# Side-chain replacements in a minibinder against quercetin 2,3-dioxygenase

The target was quercetin 2,3-dioxygenase from Gammaproteobacteria.

Target sequence: MSQILQRIPARPASDGAGVKIRRIIPSPNYGVMDPFLMLDEIRSDSADDYGAGFPPHPHRGFETITYLRQGALEHEDHMGNRGVIHAGGAQWMTAGRGVIHSEMPVNRDGAFHGFQLWLNLPATEKLRPPEYHNLQAEDIPRLELGPHEVKVLAGRFSPGASAETSDPAQETAVQGPIGDRTTQPQLWDLTLAADEPLQLALDPQLNTLVFVCEGSVSVDGRHLAAGELARVQHSGSLELHTESGAGLLLLAGRPLGEPVAQYGPFVMNTRAEIEQAIADYQSGALTAAAQ

Starting binder sequence: SKREKFKELMKKLAKKFLGKGADEFLKNYELTDSDKADLDSDAPSDDDGMLVSNQLKILGFAKKKGIKLSKKDMEDIFFAILMFPKMVQ

Here is the predicted structure of the unmutated complex.
């Protein structure tokens, strides 16, 4: 039997930027959502709400995963990478020791629906070389589970749970393209059909979060409405059910249990490291060739 | 006050980077409620660096008016705003 440890409604963020967002995972969260530092949703039918984008800005010490359900987004960075993702795609960037990049919507009109996730790195990896991976919808496994659908952006998804997962002839685990990290991230986009329960197998050692995008869902009999984030404690499985259909994100990751120091786009372990990041940005050393 | 000092910073940035458009930008520039809360606090907010979102108001205005800003210009604007909380503490 699972428990909801925390239930948080997504909040409108500051509108000073011209990009309207809802903050799903608060920042800072003081390690409660470890290894997740932040999750924002951008969702609008109006280009005025998202069209300003995110012009060139720096990061150090963590990773970003930007996932689109609708629209198109262009990344450019100091390393010379340029990538555009469309609906169903994701941009996975390891800032590591330093990156300067921009994220600009390239669909001038129409609907935009996307998420930006900040995933922490362990102290020993915060200065690793930066990386960028441009993933299109074709790179992200999509599974039909009876009337349900799951897209596996990160982690290993095993279609059956417990005793039913012991039928190997009919079920094959799939691996999302984002991973190979100490935090063991899981990121699943689920579309649930009405009145059909879905069992999920999950590692109970991972901090597990569920965000409801559309409709409502019952998680082991406990109700979550659209726009709610739940932190869930479980013993290795969850049962999802919806009376009218639902869309949701499931996130899970291994906590790092390390100190967090954050100042805007920099996330390190100590204030001294934050001051070094600022100095490196000012001097150009943030993005200097690898050491 | 921190509000007054931050508005002076934005005025300097607008004059430096928006040229003839600076006066029009400044007539319509307003702090958000979040900005006001951060600037009115005697103690640092949890997101001391989040005032950097005000960069996008300058960049959005420049794009709307066809004012060209280089990558360096954008980075300079970002850094100036990023450092504001540290300069007034």
């Amino acid at each position: 039997m699972s428990q909801i440890l925390q239930r948080i409604p997504a909040r409108p963020a500051s509108d000073g930027a011209g990009v309207k967002i809802r903050r799903i995972i608060p920042s800072p969260n003081y390690g409660v959502m470890d290894p997740f530092l932040m999750l924002d949703e951008i969702r609008s039918d109006s280009a005025d709400d998202y069209g300003a984008g995110f012009p060139p800005h720096p990061h150090r010490g963590f990773e970003t995963i930007t996932y689109l359900r609708q629209g198109a987004l262009e990344h450019e960075d100091h390393m010379g990478n340029r990538g555009v993702i469309h609906a169903g795609g994701a941009q996975w960037m390891t800032a590591g020791r330093g990156v300067i990049h921009s994220e600009m919507p390239v669909n001038r009109d129409g609907a935009f629906h996307g998420f930006q996730l900040w995933l922490n790195l362990p102290a020993t990896e915060k200065l690793r070389p930066p990386e960028y991976h441009n993933l299109q919808a074709e790179d992200i496994p999509r599974l039909e589970l009876g009337p349900h659908e799951v897209k596996v952006l990160a982690g290993r998804f095993s279609p059956g749970a417990s005793a039913e997962t012991s039928d190997p002839a009919q079920e094959t685990a799939v691996q999302g393209p984002i991973g190979d990290r100490t935090t063991q991230p899981q990121l699943w986009d689920l579309t649930l059909a009405a009145d059909e329960p879905l069992q999920l197998a999950l590692d109970p050692q991972l901090n597990t979060l569920v965000f409801v995008c559309e409709g409502s869902v019952s998680v082991d009999g406990r109700h979550l409405a659209a726009g709610e984030l739940a932190r869930v404690q479980h013993s290795g499985s969850l049962e999802l059910h919806t009376e009218s259909g639902a869309g949701l994100l499931l996130l899970a990751g291994r906590p790092l249990g390390e100190p967090v120091a954050q100042y805007g786009p920099f996330v390190m372990n100590t204030r001294a490291e934050i001051e070094q990041a600022i100095a490196d940005y000012q001097s150009g050393a943030l993005t200097a060739a690898a050491q | 006050s921190k509000r007054e000092k931050f508005k002076e910073l934005m005025k300097k940035l607008a004059k430096k980077f928006l040229g003839k458009g600076a006066d029009e930008f400044l007539k319509n520039y307003e702090l958000t409620d979040s900005d006001k809360a951060d600037l009115d606090s005697d103690a640092p907010s949890d997101d001391d660096g989040m005032l950097v979102s005000n960069q996008l108001k300058i960049l959005g205005f420049a794009k709307k008016k066809g004012i060209k800003l280089s990558k360096k210009d954008m980075e300079d604007i970002f850094f100036a705003i990023l450092m504001f909380p540290k300069m007034v503490q």

All structures and outcomes described here were predicted by computation, and none was measured experimentally.

(1) The first candidate changed G to K at position 49 of the binder, and predicted affinity was far lower than for the starting design. G49, in helix 4, had only grazed target G264, and the lysine variant could not be placed reliably on the target. A long, charged side chain may not fit so near the target backbone. The starting design remained the running best.

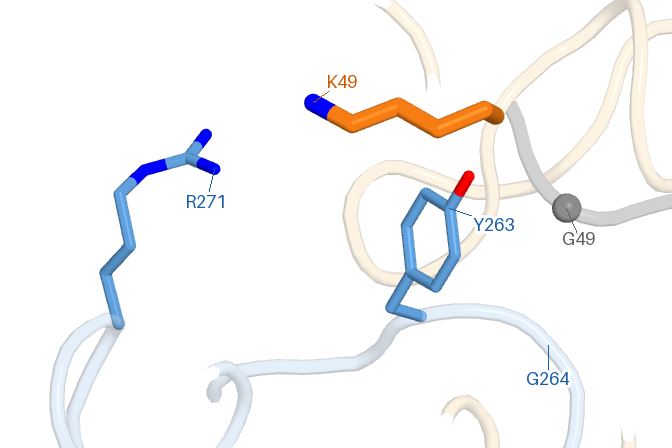
G to K at position 49, overlaid on the earlier pose, with the old side chain gray, the new one orange and target Y263, G264 and R271 blue. Throughout, dashed lines are the polar contacts of just the one model drawn; a bond that most other predictions lack is treated as absent in the text.

(2) Replacing F with N at position 78, in helix 5, was predicted to destabilize the complex greatly. The phenylalanine had rested against target H57, P58, P265 and Y281, whereas the variant had no dependable binding pose. A small polar amide was probably a poor substitute for an aromatic group among these four rings.

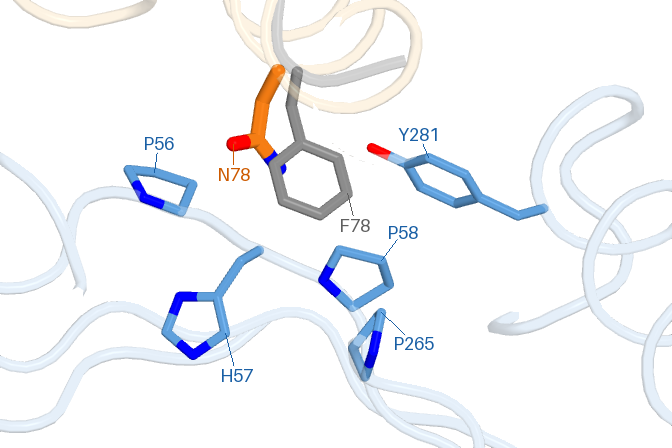
F to N at position 78, with target P56, H57, P58, P265 and Y281.

(3) The candidate with L to F at position 82, also in helix 5, was a poorer predicted binder. Leucine had lain against target Y263 and formed a backbone hydrogen bond to it. With phenylalanine the binder's placement became uncertain, perhaps because the larger, rigid ring hindered this close approach.

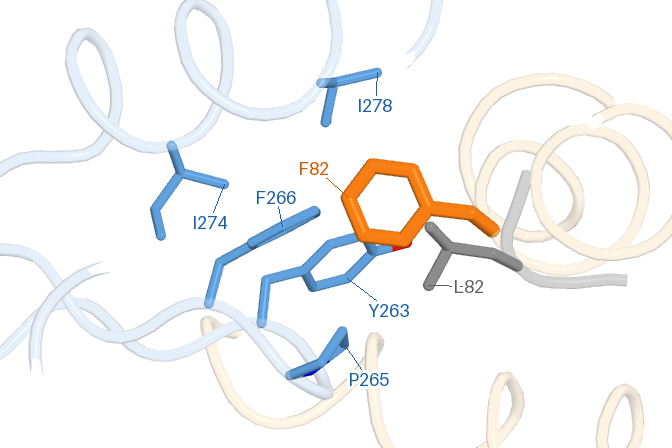
L to F at position 82, with target Y263, P265, F266, I274 and I278.

(4) With F to R at position 79, predicted affinity was essentially unchanged, and the replacement was not kept. From helix 5, phenylalanine had contacted target I278, Y281 and Q282, of which arginine retained only Y281. New contacts of binder L82 with target Y281 and binder M83 with target Q282 may have compensated.

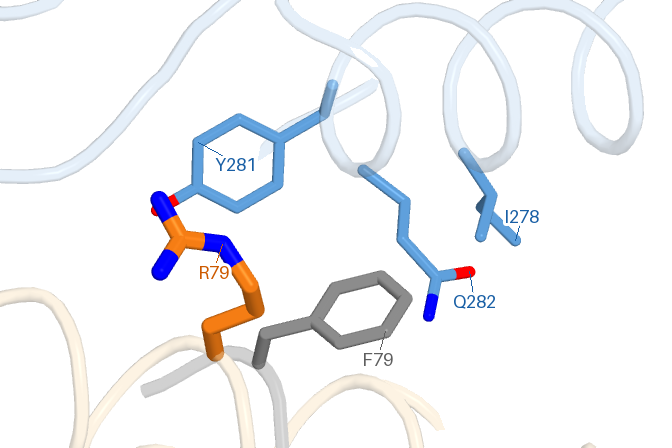
F to R at position 79, with target I278, Y281 and Q282.

(5) On changing L to A at position 56, in helix 4, the modelled interface improved. Leucine had touched target A17 and P55, while alanine touched only P55. The pose shifted, bringing binder D48 against target W118 and P265, and binder V52 against target H57. The smaller side chain probably let the helix settle more favorably. This candidate became the running best.

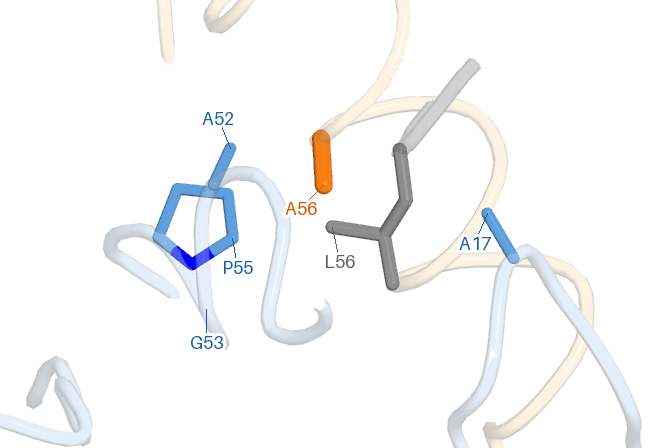
L to A at position 56, with target A17, A52, G53 and P55.

(6) Q to I at position 55, made in that new background, gave a much poorer predicted binder. This helix 4 glutamine had leaned on target P55 and hydrogen-bonded to the backbone of target P56. An isoleucine side chain cannot make that bond, which may be why no reliable pose emerged.

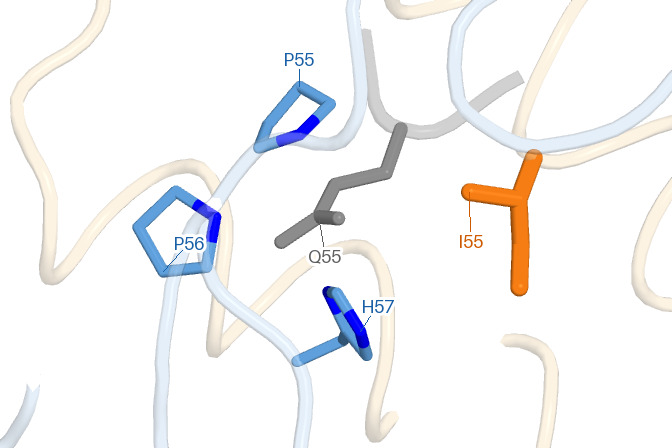
Q to I at position 55, with target P55, P56 and H57.

(7) After D to N at position 48, in helix 4, the modelled interface deteriorated. Aspartate had contacted target W118, G264 and P265, but asparagine scarcely reached G264. The binder moved, losing the salt bridge from its D47 to target R23 and the contacts of its V52 with target F54 and H57. Removing the charge at nearly constant size apparently offered no benefit here.

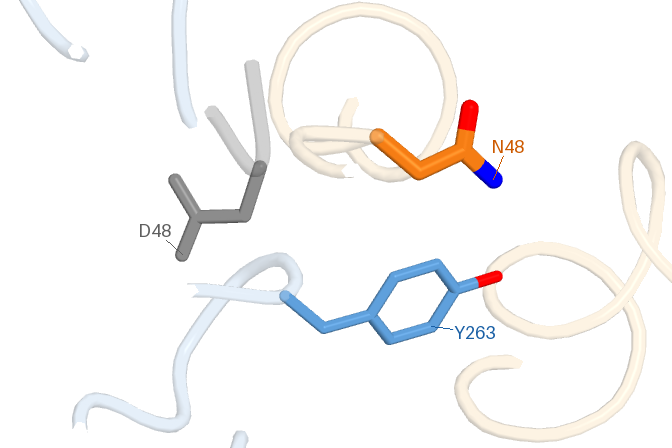
D to N at position 48, with the earlier binder overlaid on the new pose and target Y263 shown.

(8) Shortening E to D at position 75, in helix 5, left predicted affinity about the same. Glutamate had touched target I100 and made a backbone hydrogen bond to target Y281, whereas aspartate only brushed both. The longer reach therefore seemed to matter little. The running best kept E75.

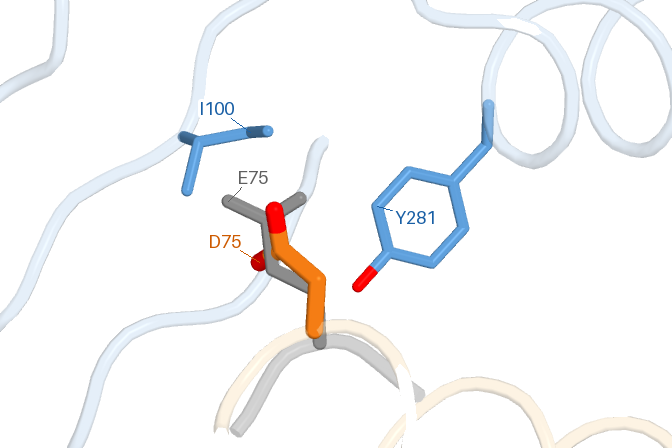
E to D at position 75, with target I100 and Y281.

(9) S to D at position 34, in helix 3, was predicted to destabilize the complex. Serine had hydrogen-bonded to the backbone of target A13, while aspartate made only marginal contact with target S14. Elsewhere, binder K86 gained a salt bridge with target E275 but also approached the like-charged target R271. Loss of the hydroxyl's hydrogen bond was a plausible cause of the decline.

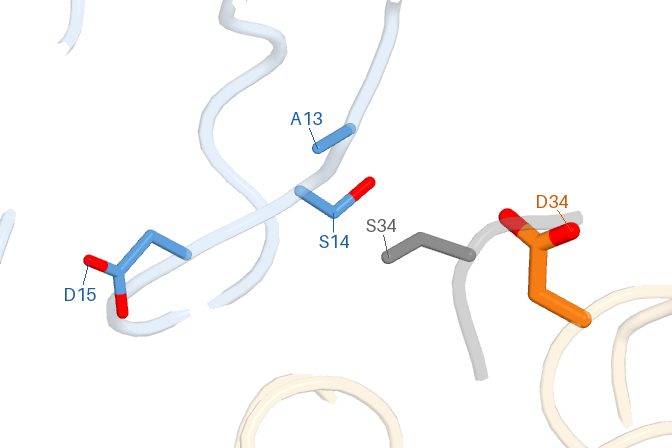
S to D at position 34, with target A13, S14 and D15.

(10) For D to H at position 48, predicted affinity was far higher. In place of aspartate's contacts with target W118, G264 and P265, histidine nestled against target M38, F54 and Q116 and hydrogen-bonded to target D40 and Q116. Binder A43 gained contact with target Y263, and binder P44 and S45 formed hydrogen bonds to the backbones of target G264 and S27, respectively. Binder D46 lost contact with target Q262, and binder D47 lost its salt bridge to target R23. Given the asparagine result, the benefit probably came from a ring able both to pack and to hydrogen-bond, more than from charge removal. The running best now carried H48 and A56.

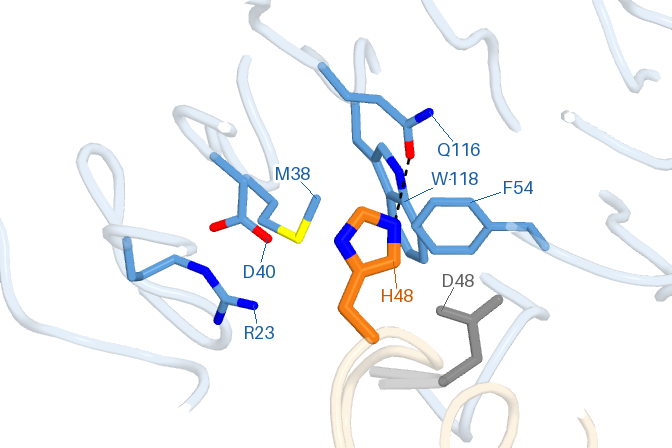
D to H at position 48, with the earlier binder overlaid on the new pose and target R23, M38, D40, F54, Q116 and W118 shown.

(11) Exchanging L for H at position 82 lowered predicted affinity. Histidine preserved the backbone hydrogen bond to target Y263 but not leucine's packing against it. In the shifted pose, binder V52 reached target D15, and binder K71 met target P56 and paired with target E76, while binder S34, A43 and P44 lost their links to target A13, Y263 and G264. Together with the phenylalanine result, this suggested that an aliphatic side chain suits the site better than a ring.

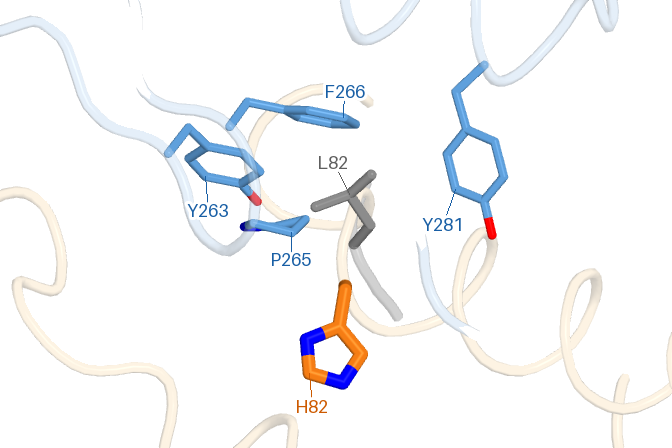
L to H at position 82, with target Y263, P265, F266 and Y281.

(12) The candidate bearing M to Y at position 74, in helix 5, was a poorer predicted binder. Both side chains lay against target P56. Binder D46, D47 and H48 gained interactions with target Y263, R23 and H59, respectively, while binder A43, P44 and S45 lost theirs with target Y263, G264 and S27. These exchanges did not clearly explain the outcome, although flexible methionine may fit the proline more easily.

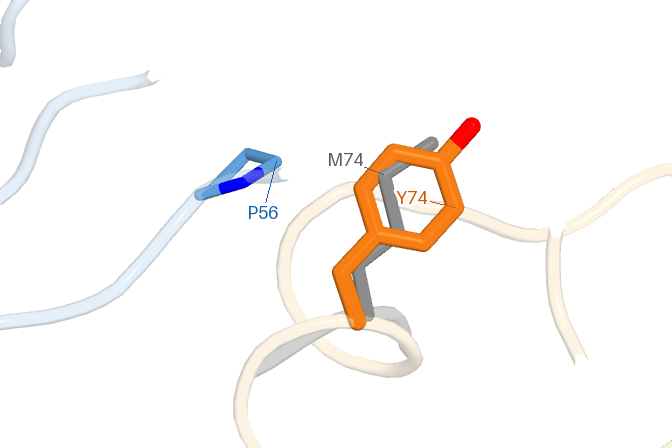
M to Y at position 74, with target P56.

(13) With F to Y at position 79, the modelled interface deteriorated sharply. Tyrosine kept phenylalanine's contacts with target Y281 and Q282 and added a hydrogen bond to Q282, while the same contacts of binder A43, P44 and S45 disappeared. Nothing at the replaced site accounted for so large a decline, and the extra hydrogen bond did not prevent it.

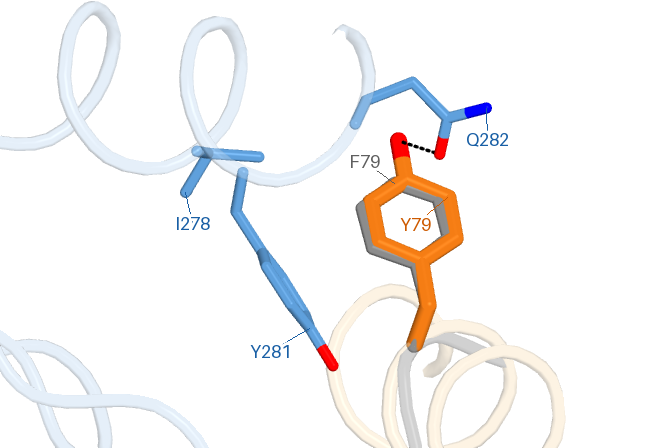
F to Y at position 79, with target I278, Y281 and Q282.

(14) D to S at position 47, in the loop before helix 4, was predicted to destabilize the complex. Aspartate had sat against target W118 and P265, whereas serine made no persistent contact. Binder H48 picked up target W118, and the contacts of binder A43, P44 and S45 were again lost. Serine may have lacked the reach or charge to hold this loop against the target.

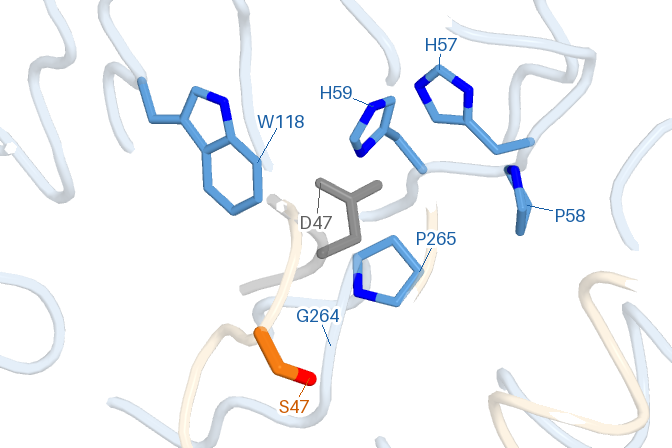
D to S at position 47, with target H57, P58, H59, W118, G264 and P265.

(15) Reverting A to L at position 56 made predicted affinity far lower. Leucine touched only target P55, as alanine had, so its bulk brought no new partner, and the contacts of binder A43, P44 and S45 were lost. Alanine was thus preferred with either aspartate or histidine at binder position 48, consistent with limited room beside target P55.

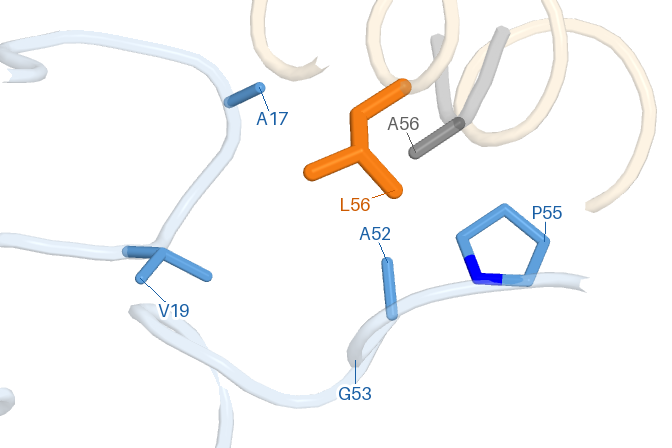
A to L at position 56, with target A17, V19, A52, G53 and P55.

(16) D to L at position 46, in the loop before helix 4, was predicted to stabilize the complex. Aspartate had formed a salt bridge with target R23 and contacted target M38 and W118, while leucine merely skimmed target G264. Binder D47 took over the salt bridge. The earlier contacts of binder A43, P44 and S45 gave way to S45 resting on target Y263 and hydrogen-bonding to the backbone of target G264, so losing them was not necessarily harmful. The gain probably reflected loop rearrangement, perhaps helped by removing one of two adjacent negative charges. This candidate became the running best.

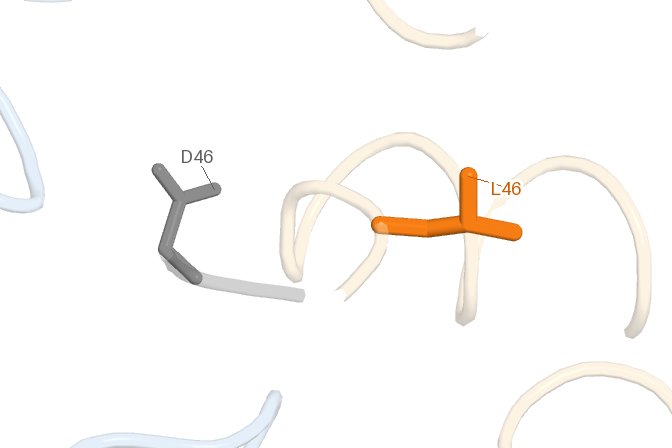
D to L at position 46, with the earlier binder overlaid on the new pose and no target residue near enough to be drawn.

The best design overall was candidate 16, a far better predicted binder than the start, with a confidently modelled interface. It combined D to L at position 46, D to H at position 48 and L to A at position 56.

Final binder sequence: SKREKFKELMKKLAKKFLGKGADEFLKNYELTDSDKADLDSDAPSLDHGMLVSNQAKILGFAKKKGIKLSKKDMEDIFFAILMFPKMVQ

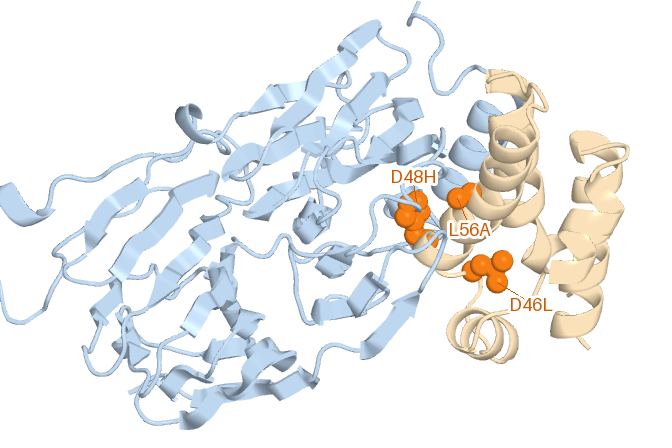
The whole final complex, with the target pale blue, the binder pale orange and the side chains that differ from the start as orange spheres.

The predictions favored an interface carried by binder helices 4 and 5 and the loop preceding helix 4. In helix 4, they favored histidine at 48, which in the final model lay against target H57 and W118 without its earlier hydrogen bonds. They also favored glycine at 49, glutamine at 55 for bonding to the backbone of target P56, and a small residue at 56. Binder V52 and L59, which were not varied, added nonpolar contact with target F54, P55 and H57.

In helix 5, the preferred side chains were hydrophobic: methionine at 74 against target P56, phenylalanine at 78 among target H57, P58, P265 and Y281, and leucine at 82 against target Y263. Position 75 accepted either acidic residue, and 79 accepted phenylalanine or arginine. In the loop, the models favored leucine at 46 beside an aspartate at 47 that paired with target R23, and in helix 3 they preferred serine to aspartate at 34. They disfavored added bulk at 49 and 56, rings at 74 and 82, tyrosine at 79, asparagine at 48 or 78, serine at 47, and loss of the hydrogen-bonding amide at 55.